# Mutating a minibinder against a Chitinophaga HxlR-family regulator

The target was an HxlR-family DNA-binding transcriptional regulator from Chitinophaga.

Target sequence: MKAAVNRHPGCDYKGKTRGLNDAMELLQGKWKVLIIAVLCCRGRKRFTELQQEVEGISARMLTRELQVLELNQLVQRTVCSTKPVTVQYEITPYGKTLEQIVMQLMDWGLGHRRRIMSATLSVSSLPDSSPLCAQPDN

Starting minibinder: NSDEAFEEFLEENLEDMVEVVEKKGIENDPQAMLQMFEKMFSADGDPEEAQEDAEIMLKLVIAMLAKRAQ

Structure prediction before any mutation:
Amino acid sequence: MKAAVNRHPGCDYKGKTRGLNDAMELLQGKWKVLIIAVLCCRGRKRFTELQQEVEGISARMLTRELQVLELNQLVQRTVCSTKPVTVQYEITPYGKTLEQIVMQLMDWGLGHRRRIMSATLSVSSLPDSSPLCAQPDN
Amino acid sequence: NSDEAFEEFLEENLEDMVEVVEKKGIENDPQAMLQMFEKMFSADGDPEEAQEDAEIMLKLVIAMLAKRAQ
């Protein structure tokens, strides 16, 4: 029984697997990670601004995804005391802890794309289509 | 009930949608507004559902525009 000693070589693989399953269960789907990315990188957004940034999402789907993200404490709805009153969505401090994970997923995805497109394009690529992301060559 | 929850969510964001309509200069053209809302709701959804959603939003927007004109 090694539940209390999780710093042995090979680390706490079983506990980390449970955590991975939980994260995947929450972040599954086409849209949640994209919504998180927009709010982390571009800040607080009104509904229509967020819909424009997450290209291809319908308003009904965005509504549903925001409800799930809010329920899981990753996104919060803020009522601004402006005239007129506006409602905005922003990443919570807890949700912000996903920012680095999302950035790493983007970097990995770009590297994977280069690998699959072939060796002739993977390193010497030309109009590198990822000016927003770090090149994986480092 | 999911329809009612969706309508409540849209009402919360109604000011935002009115601002988009005004920025595009179509606040006096209900058909143009409807077409814009149809596009907003149809991206990955059922076309019939998107039409229904767009009509709901149009009704809300027209009511708010009428209120502001007074």
């Amino acid at each position: 029984m090694k539940a209390a000693v999780n710093r042995h070589p090979g680390c706490d693989y079983k506990g980390k697997t449970r955590g991975l399953n939980d994260a995947m269960e929450l972040l599954q789907g086409k849209w949640k990670v994209l919504i998180i990315a927009v709010l982390c990188c571009r800040g607080r957004k009104r509904f229509t601004e967020l819909q424009q940034e997450v290209e291809g999402i319908s308003a009904r789907m965005l509504t549903r995804e925001l409800q799930v993200l809010e329920l899981n404490q990753l996104v919060q709805r803020t009522v601004c005391s402006t005239k007129p009153v506006t409602v905005q969505y922003e990443i919570t401090p807890y949700g912000k802890t996903l920012e680095q994970i999302v950035m790493q997923l983007m970097d990995w995805g770009l590297g994977h794309r280069r690998r699959i497109m072939s060796a002739t394009l993977s390193v010497s690529s030309l109009p590198d289509s990822s000016p927003l992301c770090a090149q994986p060559d480092n | 009930n999911s329809d009612e929850a969706f309508e409540e969510f849209l009402e919360e964001n109604l000011e935002d949608m009115v601002e988009v309509v005004e920025k595009k200069g179509i606040e006096n053209d209900p058909q143009a507004m409807l077409q814009m809302f149809e596009k907003m709701f149809s991206a990955d959804g059922d076309p019939e559902e998107a039409q229904e959603d767009a009509e709901i939003m149009l009704k809300l927007v027209i009511a708010m525009l009428a209120k502001r004109a007074q």

All structures and binding outcomes here were predicted in silico, and none was measured.

1. The first mutant had phenylalanine in place of the binder's Met17, in helix 1. The starting design, the first parent, had no reliable binding pose, so the methionine had no contacts to assign. With this mutation introduced, predicted affinity held about steady, and the parent was kept. Phe17 did rest against the target's Phe47 and Thr48, but that contact was apparently not enough by itself.

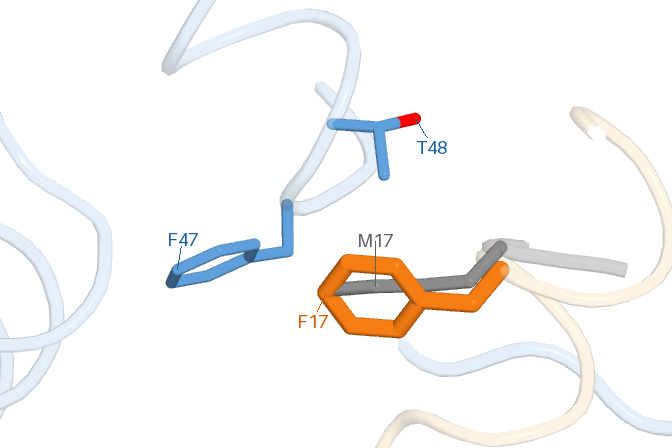
Phenylalanine in place of Met17, with the old side chain in gray, the new one in orange, and the target's Phe47 and Thr48 in blue. Throughout, dashed lines are the polar contacts of just the one model drawn; only those that persist from model to model count as bonds in the text.

2. Next came isoleucine in place of Phe6 in helix 1, with leucine in place of Glu49 and glutamate in place of Ala63 in helix 3. None of the old residues had a defined partner. According to the model, these mutations probably left the binder holding the target about as tightly, and they were dropped. The pose remained uncertain, so contacts could not explain the result.

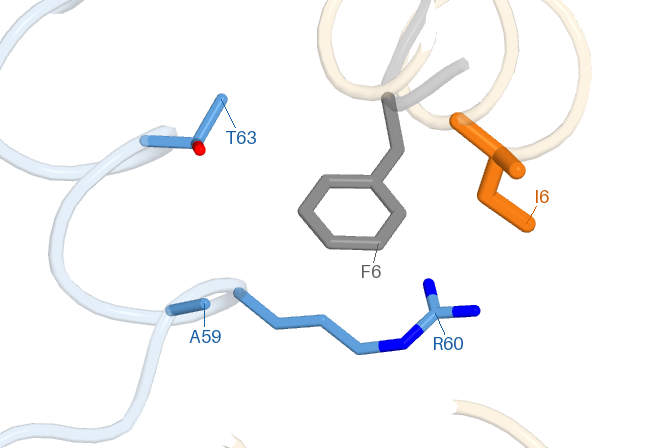
Isoleucine in place of Phe6, shown with the target's Ala59, Arg60 and Thr63.

3. This mutant carried leucine in place of Phe9 in helix 1, plus threonine in place of Glu49 and leucine in place of Arg68 in helix 3, again at positions without known contacts. Introducing them decreased the binder's predicted affinity. No clear docking emerged, and the loss could not be traced to any one mutation.

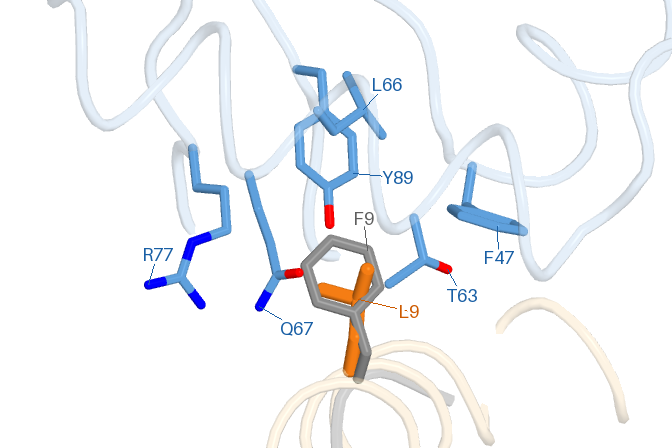
Leucine in place of Phe9, with target residues including Phe47, Thr63 and Tyr89.

4. Helix 1 of the starting design, its contacts still undefined, received methionine in place of Phe6, histidine in place of Asn13 and glutamine in place of Glu15. As far as predicted binding went, the combination was detrimental. The model could not place this mutant with any certainty either, leaving the cause open.

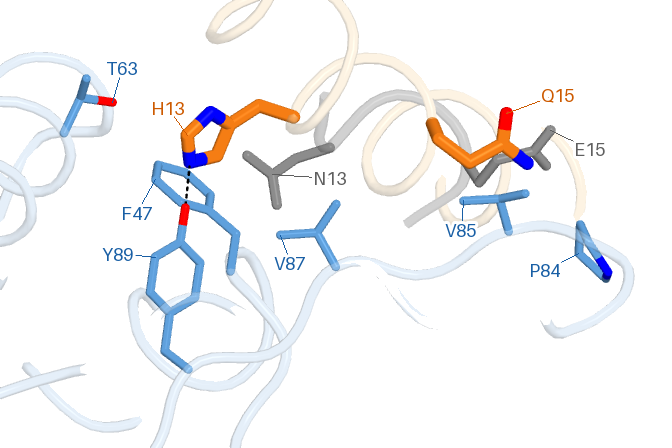
Histidine in place of Asn13 and glutamine in place of Glu15, with target residues including Phe47, Pro84 and Tyr89.

5. Phenylalanine in place of Met17 returned, now with aspartate in place of Glu19 in helix 1 and glutamine in place of Met64 in helix 3. The old residues had no assignable contacts. The predicted consequence was strengthened binding, and this mutant became the parent. Phe17 lay against the target's Phe47 and Thr48, Asp19 formed a salt bridge with the target's Arg46, and Gln64 made no consistent contact. Since Phe17 alone had been neutral, at least one companion mattered, and the salt bridge made Asp19 the likelier candidate.

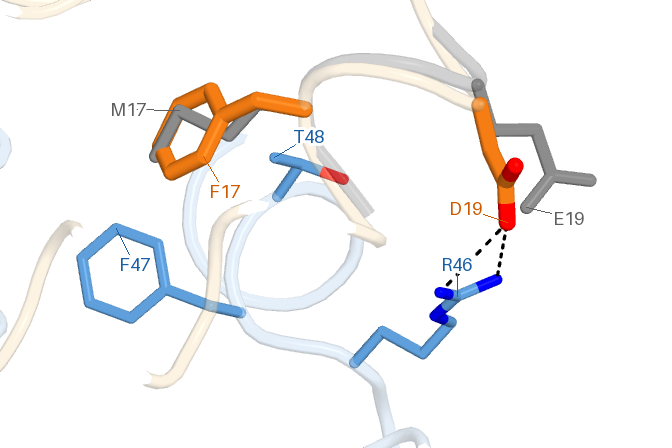
Phenylalanine in place of Met17 and aspartate in place of Glu19, with the target's Arg46, Phe47 and Thr48.

6. The new parent was given isoleucine in place of Asn13, a helix 1 residue that hydrogen-bonded to the target's Tyr89. With isoleucine introduced, computed affinity fell. The binder also lost its well-defined pose. A hydrocarbon side chain cannot hydrogen-bond to a tyrosine hydroxyl, so that polar link had probably helped to position the helix.

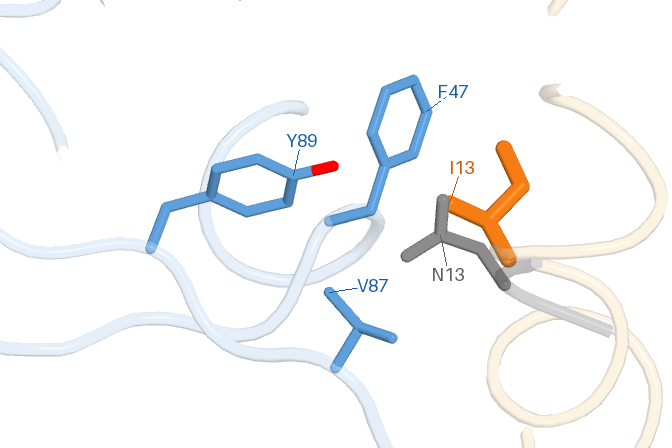
Isoleucine in place of Asn13, shown with the target's Phe47, Val87 and Tyr89.

7. This mutant combined tryptophan in place of Phe9, which touched the target's Phe47 and Thr63, with glutamine in place of Asp19, the partner of the target's Arg46. The pair probably left the binder attached less tightly, by the model's estimate. No dependable pose remained. The larger ring may have crowded its site, the neutral amide may have cost the salt bridge, or both.

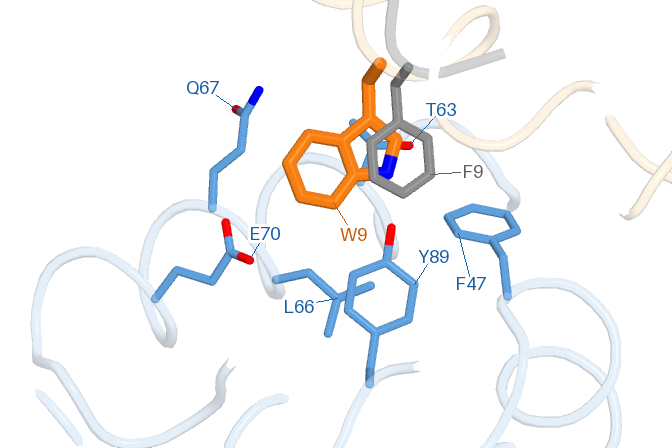
Tryptophan in place of Phe9, with target residues including Phe47, Thr63 and Leu66.

8. Three mutations came together: serine in place of Phe6, arginine in place of Asn13 and glycine in place of Glu15. In the parent, Phe6 lay across the target's Ala59, Arg60 and Thr63, Asn13 bonded to its Tyr89, and Glu15 leaned on its Pro84. Introducing the trio decreased predicted affinity. Ser6 hydrogen-bonded to the target's Arg60, while Gly15 only grazed the target loop from Pro84 to Thr86. Arg13 touched the target's Phe47 and bonded to its Thr63 and Tyr89, but came near its positively charged Arg77. Among other shifts, the binder's Asp3 lost a salt bridge to target Arg60, Phe9 left target Phe47, and the binder's Lys23 approached target Arg46. Lost packing and charge repulsion plausibly outweighed the new hydrogen bonds.

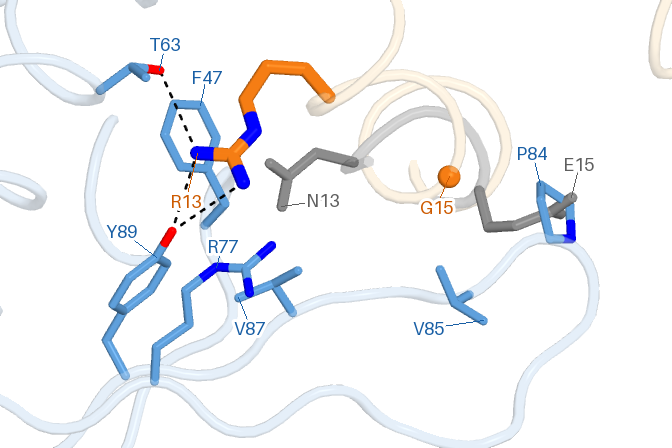
Arginine in place of Asn13 and glycine in place of Glu15, with target residues including Arg77, Pro84 and Tyr89.

9. Asparagine in place of Glu12 was paired with leucine in place of Met40. Glu12, in helix 1, formed a salt bridge with the target's Arg77. Met40, in helix 2, touched the target's Thr48 and made a backbone hydrogen bond to its Gln51. For modelled binding, the pair was detrimental. The pose became uncertain, perhaps because the charge pair was gone or because branched leucine fitted less well than methionine.

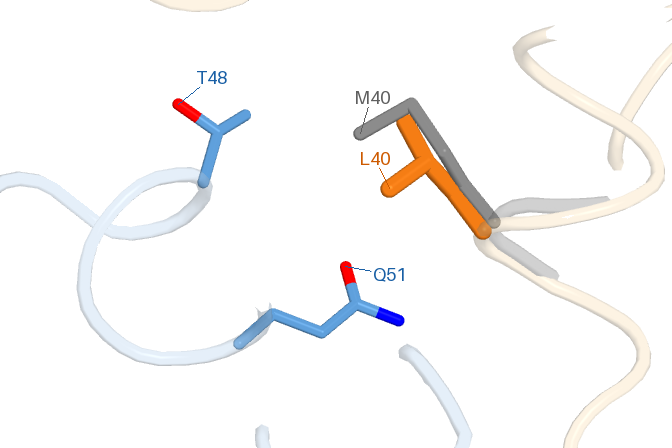
Leucine in place of Met40, shown with the target's Thr48 and Gln51.

10. Another mutant had leucine in place of Asp3, the helix 1 salt-bridge partner of the target's Arg60, and isoleucine in place of Met40, beside the target's Thr48 and Gln51. The computed consequence was weakened binding. There was no trustworthy pose to inspect. Once more an acid and the methionine had gone together, so either loss could have been responsible.

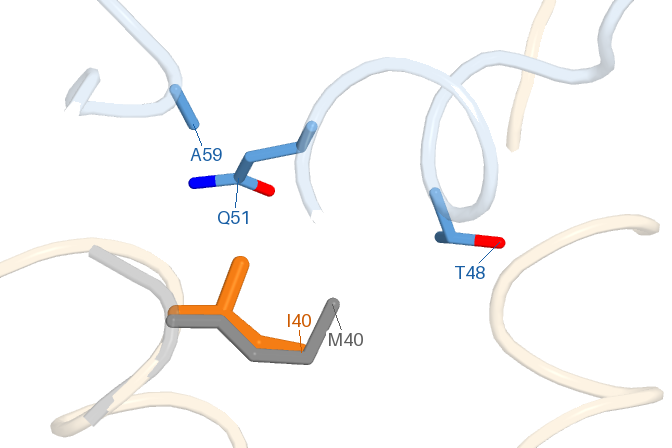
Isoleucine in place of Met40, shown with the target's Thr48, Gln51 and Ala59.

11. Methionine in place of Phe17 restored the starting residue where the ring met the target's Phe47 and Thr48. With methionine back, predicted affinity fell sharply. The model could no longer settle on a pose. Although neutral when added alone, Phe17 was important in this parent, probably because its rigid, flat ring offered the target's Phe47 a better surface than a flexible chain did. A residue's value can depend on the rest of the sequence.

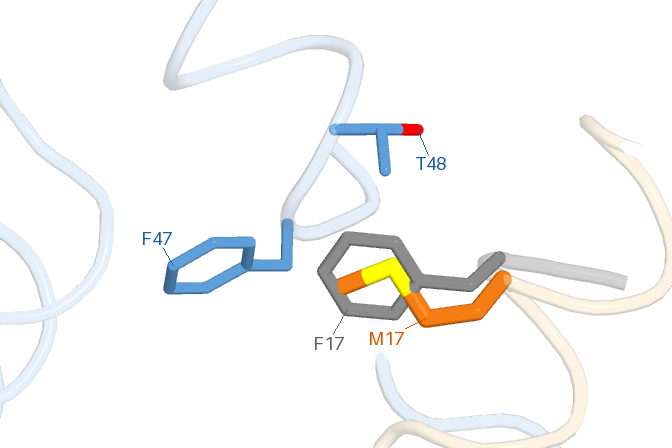
Methionine in place of Phe17, shown with the target's Phe47 and Thr48.

12. Valine in place of Glu15 came with asparagine in place of Asp19. The old residues contacted the target's Pro84 and Arg46, respectively. The prediction was that these mutations left the binder holding on less tightly. Its placement was again unclear. Asparagine has nearly the shape of aspartate without the charge, which suggested a lost salt bridge, though the valine, a relatively poor helix former, could also have contributed.

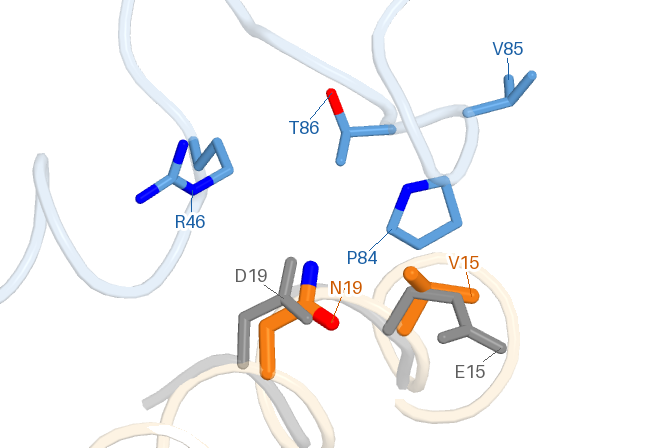
Valine in place of Glu15 and asparagine in place of Asp19, with the target's Arg46, Pro84, Val85 and Thr86.

13. This mutant had methionine in place of Phe9 and leucine in place of Glu49. Phe9 touched the target's Phe47 and Thr63, while Glu49 lay against the target's Arg60 and formed a salt bridge with it. Introducing the two greatly increased predicted affinity, and the mutant became the parent. Met9 kept the same partners, and Leu49 still rested on Arg60, without the salt bridge. Methionine may have fitted its site more comfortably, and leucine may have covered the arginine's hydrocarbon stem while steadying helix 3. The contacts did not explain so large a gain, however, and neither mutation was tested alone.

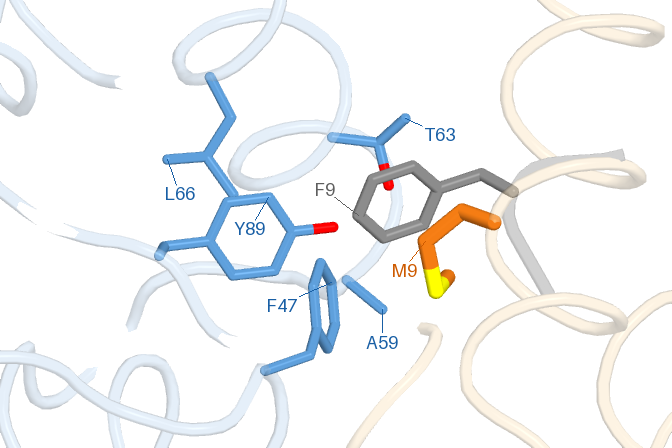
Methionine in place of Phe9, with target residues including Phe47, Ala59 and Thr63.

14. Next was tyrosine in place of Met40. In this parent, the methionine touched the target's Thr48 and Gln51, and its backbone hydrogen-bonded to Gln51 and to the backbone of the target's Ala59. In terms of expected binding, tyrosine was detrimental. Tyr40 kept all those contacts and added a hydrogen bond to the target's Gln52, so the contacts did not account for the loss. The site may simply have suited a slim, flexible side chain.

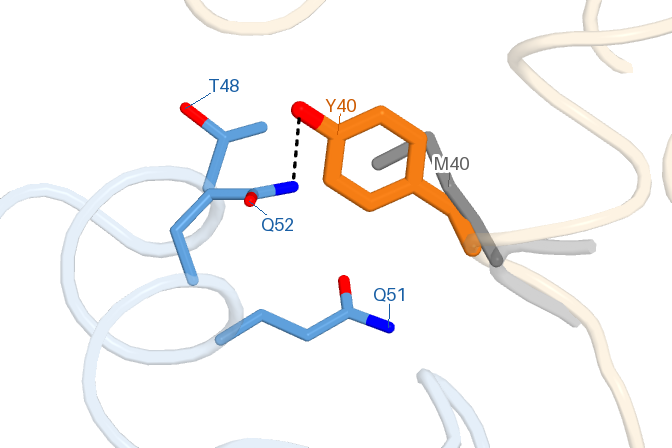
Tyrosine in place of Met40, shown with the target's Thr48, Gln51 and Gln52.

15. Proline in place of Asn1 altered the loop at the binder's N-terminus, where the asparagine had no lasting contact with the target. The predicted consequence was stronger binding, making this mutant the parent. Pro1 nestled against the target's Arg60, Thr63 and Arg64 and made a backbone hydrogen bond to Arg60. The binder's Phe6 also gained contact with target Thr63. The rigid ring probably turned a loose end into a useful packing surface.

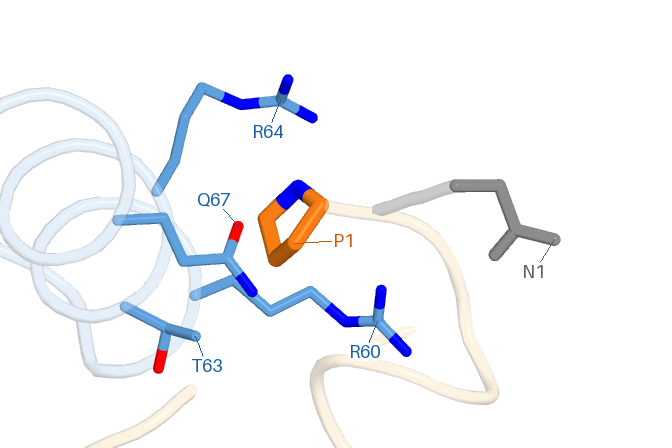
Proline in place of Asn1, with the old binder laid onto the new pose and the target's Arg60, Thr63, Arg64 and Gln67 drawn.

16. Isoleucine in place of Phe6 was now tried alone, where the ring spanned the target's Ala59, Arg60 and Thr63. With this mutation introduced, modelled affinity fell. Ile6 reached only Arg60, suggesting that the shorter, branched side chain could not cover the patch. It had earlier been part of a neutral mutant, but that parent had no defined interface to lose.

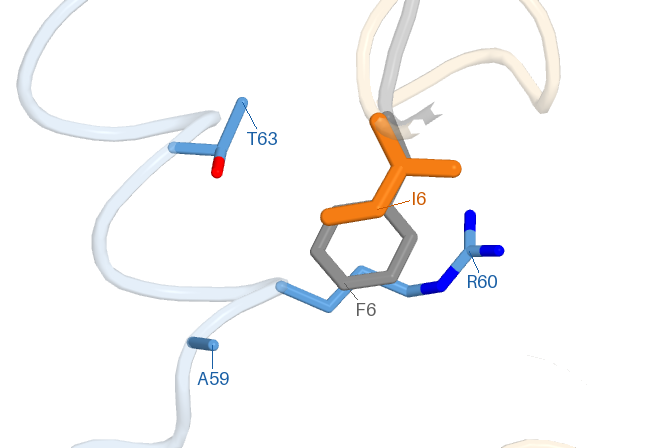
Isoleucine in place of Phe6, alongside the target's Ala59, Arg60 and Thr63.

17. This mutant carried leucine in place of Pro1, serine in place of Val20 and asparagine in place of Asp44. Pro1 met the target's Arg60, Thr63 and Arg64, Val20 in helix 1 touched its Thr48, and Asp44, in a binder loop, just brushed its Ser58 and Met61. Judging by the prediction, the three probably loosened binding. Leu1 lost the backbone hydrogen bond and the Arg64 contact, Ser20 hydrogen-bonded to Thr48, and Asn44 had no regular partner. The binder's Phe6 also slipped off target Thr63. Undoing the proline's contacts was a plausible cause, though the other mutations could not be excluded.

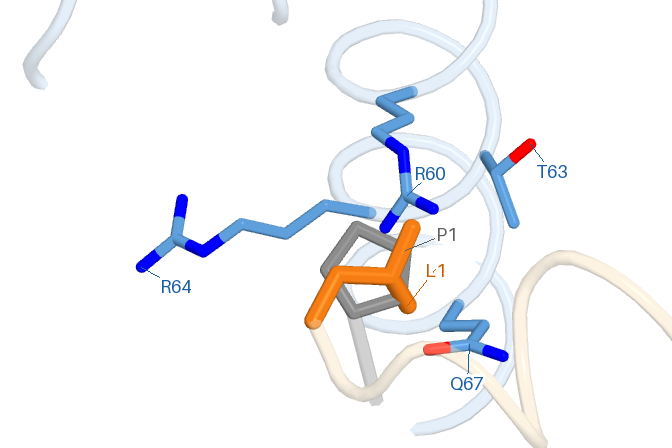
Leucine in place of Pro1, shown with the target's Arg60, Thr63, Arg64 and Gln67.

18. Tyrosine in place of Phe6 added a hydroxyl to the ring that lay on the target's Ala59, Arg60 and Thr63. Introducing it greatly decreased predicted affinity. Tyr6 touched the same residues, but the binder's Pro1 lost its backbone hydrogen bond to target Arg60. The hydroxyl may have nudged the N-terminus aside or been buried without a partner, though the contact change looked small for such a drop.

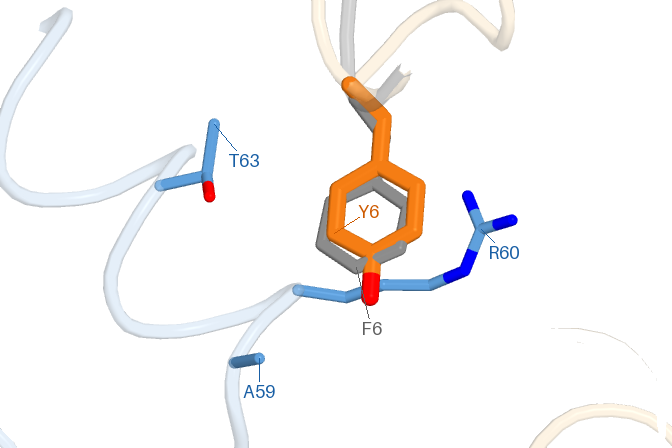
Tyrosine in place of Phe6, shown with the target's Ala59, Arg60 and Thr63.

The best design overall was mutant 15, which had a confidently modelled interface and was predicted to bind far better than the start. It carried proline in place of Asn1, methionine in place of Phe9, phenylalanine in place of Met17, aspartate in place of Glu19, leucine in place of Glu49 and glutamine in place of Met64.

Final sequence: PSDEAFEEMLEENLEDFVDVVEKKGIENDPQAMLQMFEKMFSADGDPELAQEDAEIMLKLVIAQLAKRAQ

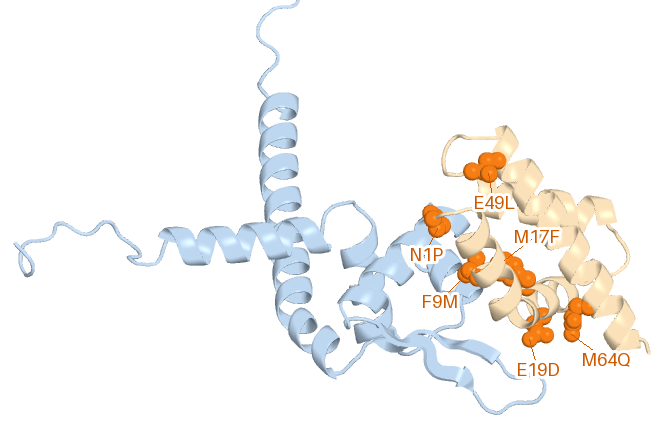
The whole final complex, with the target in pale blue, the binder in pale orange and the side chains that differ from the start as orange spheres.

Against this target, the predictions favored a binder that covered two patches with nonpolar side chains, mostly from helix 1. Around the target's Phe47 and Thr48 sat the binder's Met9, Phe17, Val20 and Met40. Along the target helix from Ala59 to Arg64 sat the binder's Pro1, Phe6, Phe41 and Leu49, with Met9 reaching both patches. Single mutations gave the clearest support to proline at position 1, phenylalanine at 6 and 17, and methionine at 40, along with a hydrogen-bonding asparagine at 13 for the target's Tyr89.

The favored design also met the target's arginines with acids: Asp3 and Asp53 for Arg60, Glu12 for Arg77, and Asp16 and Asp19 for Arg46. Asp16, never mutated, also hydrogen-bonded to the backbone of the target's Phe47 and Thr48. Every mutant that removed the acid at binder position 3, 12 or 19 was predicted to bind less well, though each carried another mutation, whereas position 49 did well with leucine alongside Met9. The predictions argued against a smaller side chain or a hydroxylated ring at position 6, against tyrosine at 40 and, more tentatively, against positive charge near the target's arginines. They favored keeping a close nonpolar fit over trading it for an extra hydrogen bond.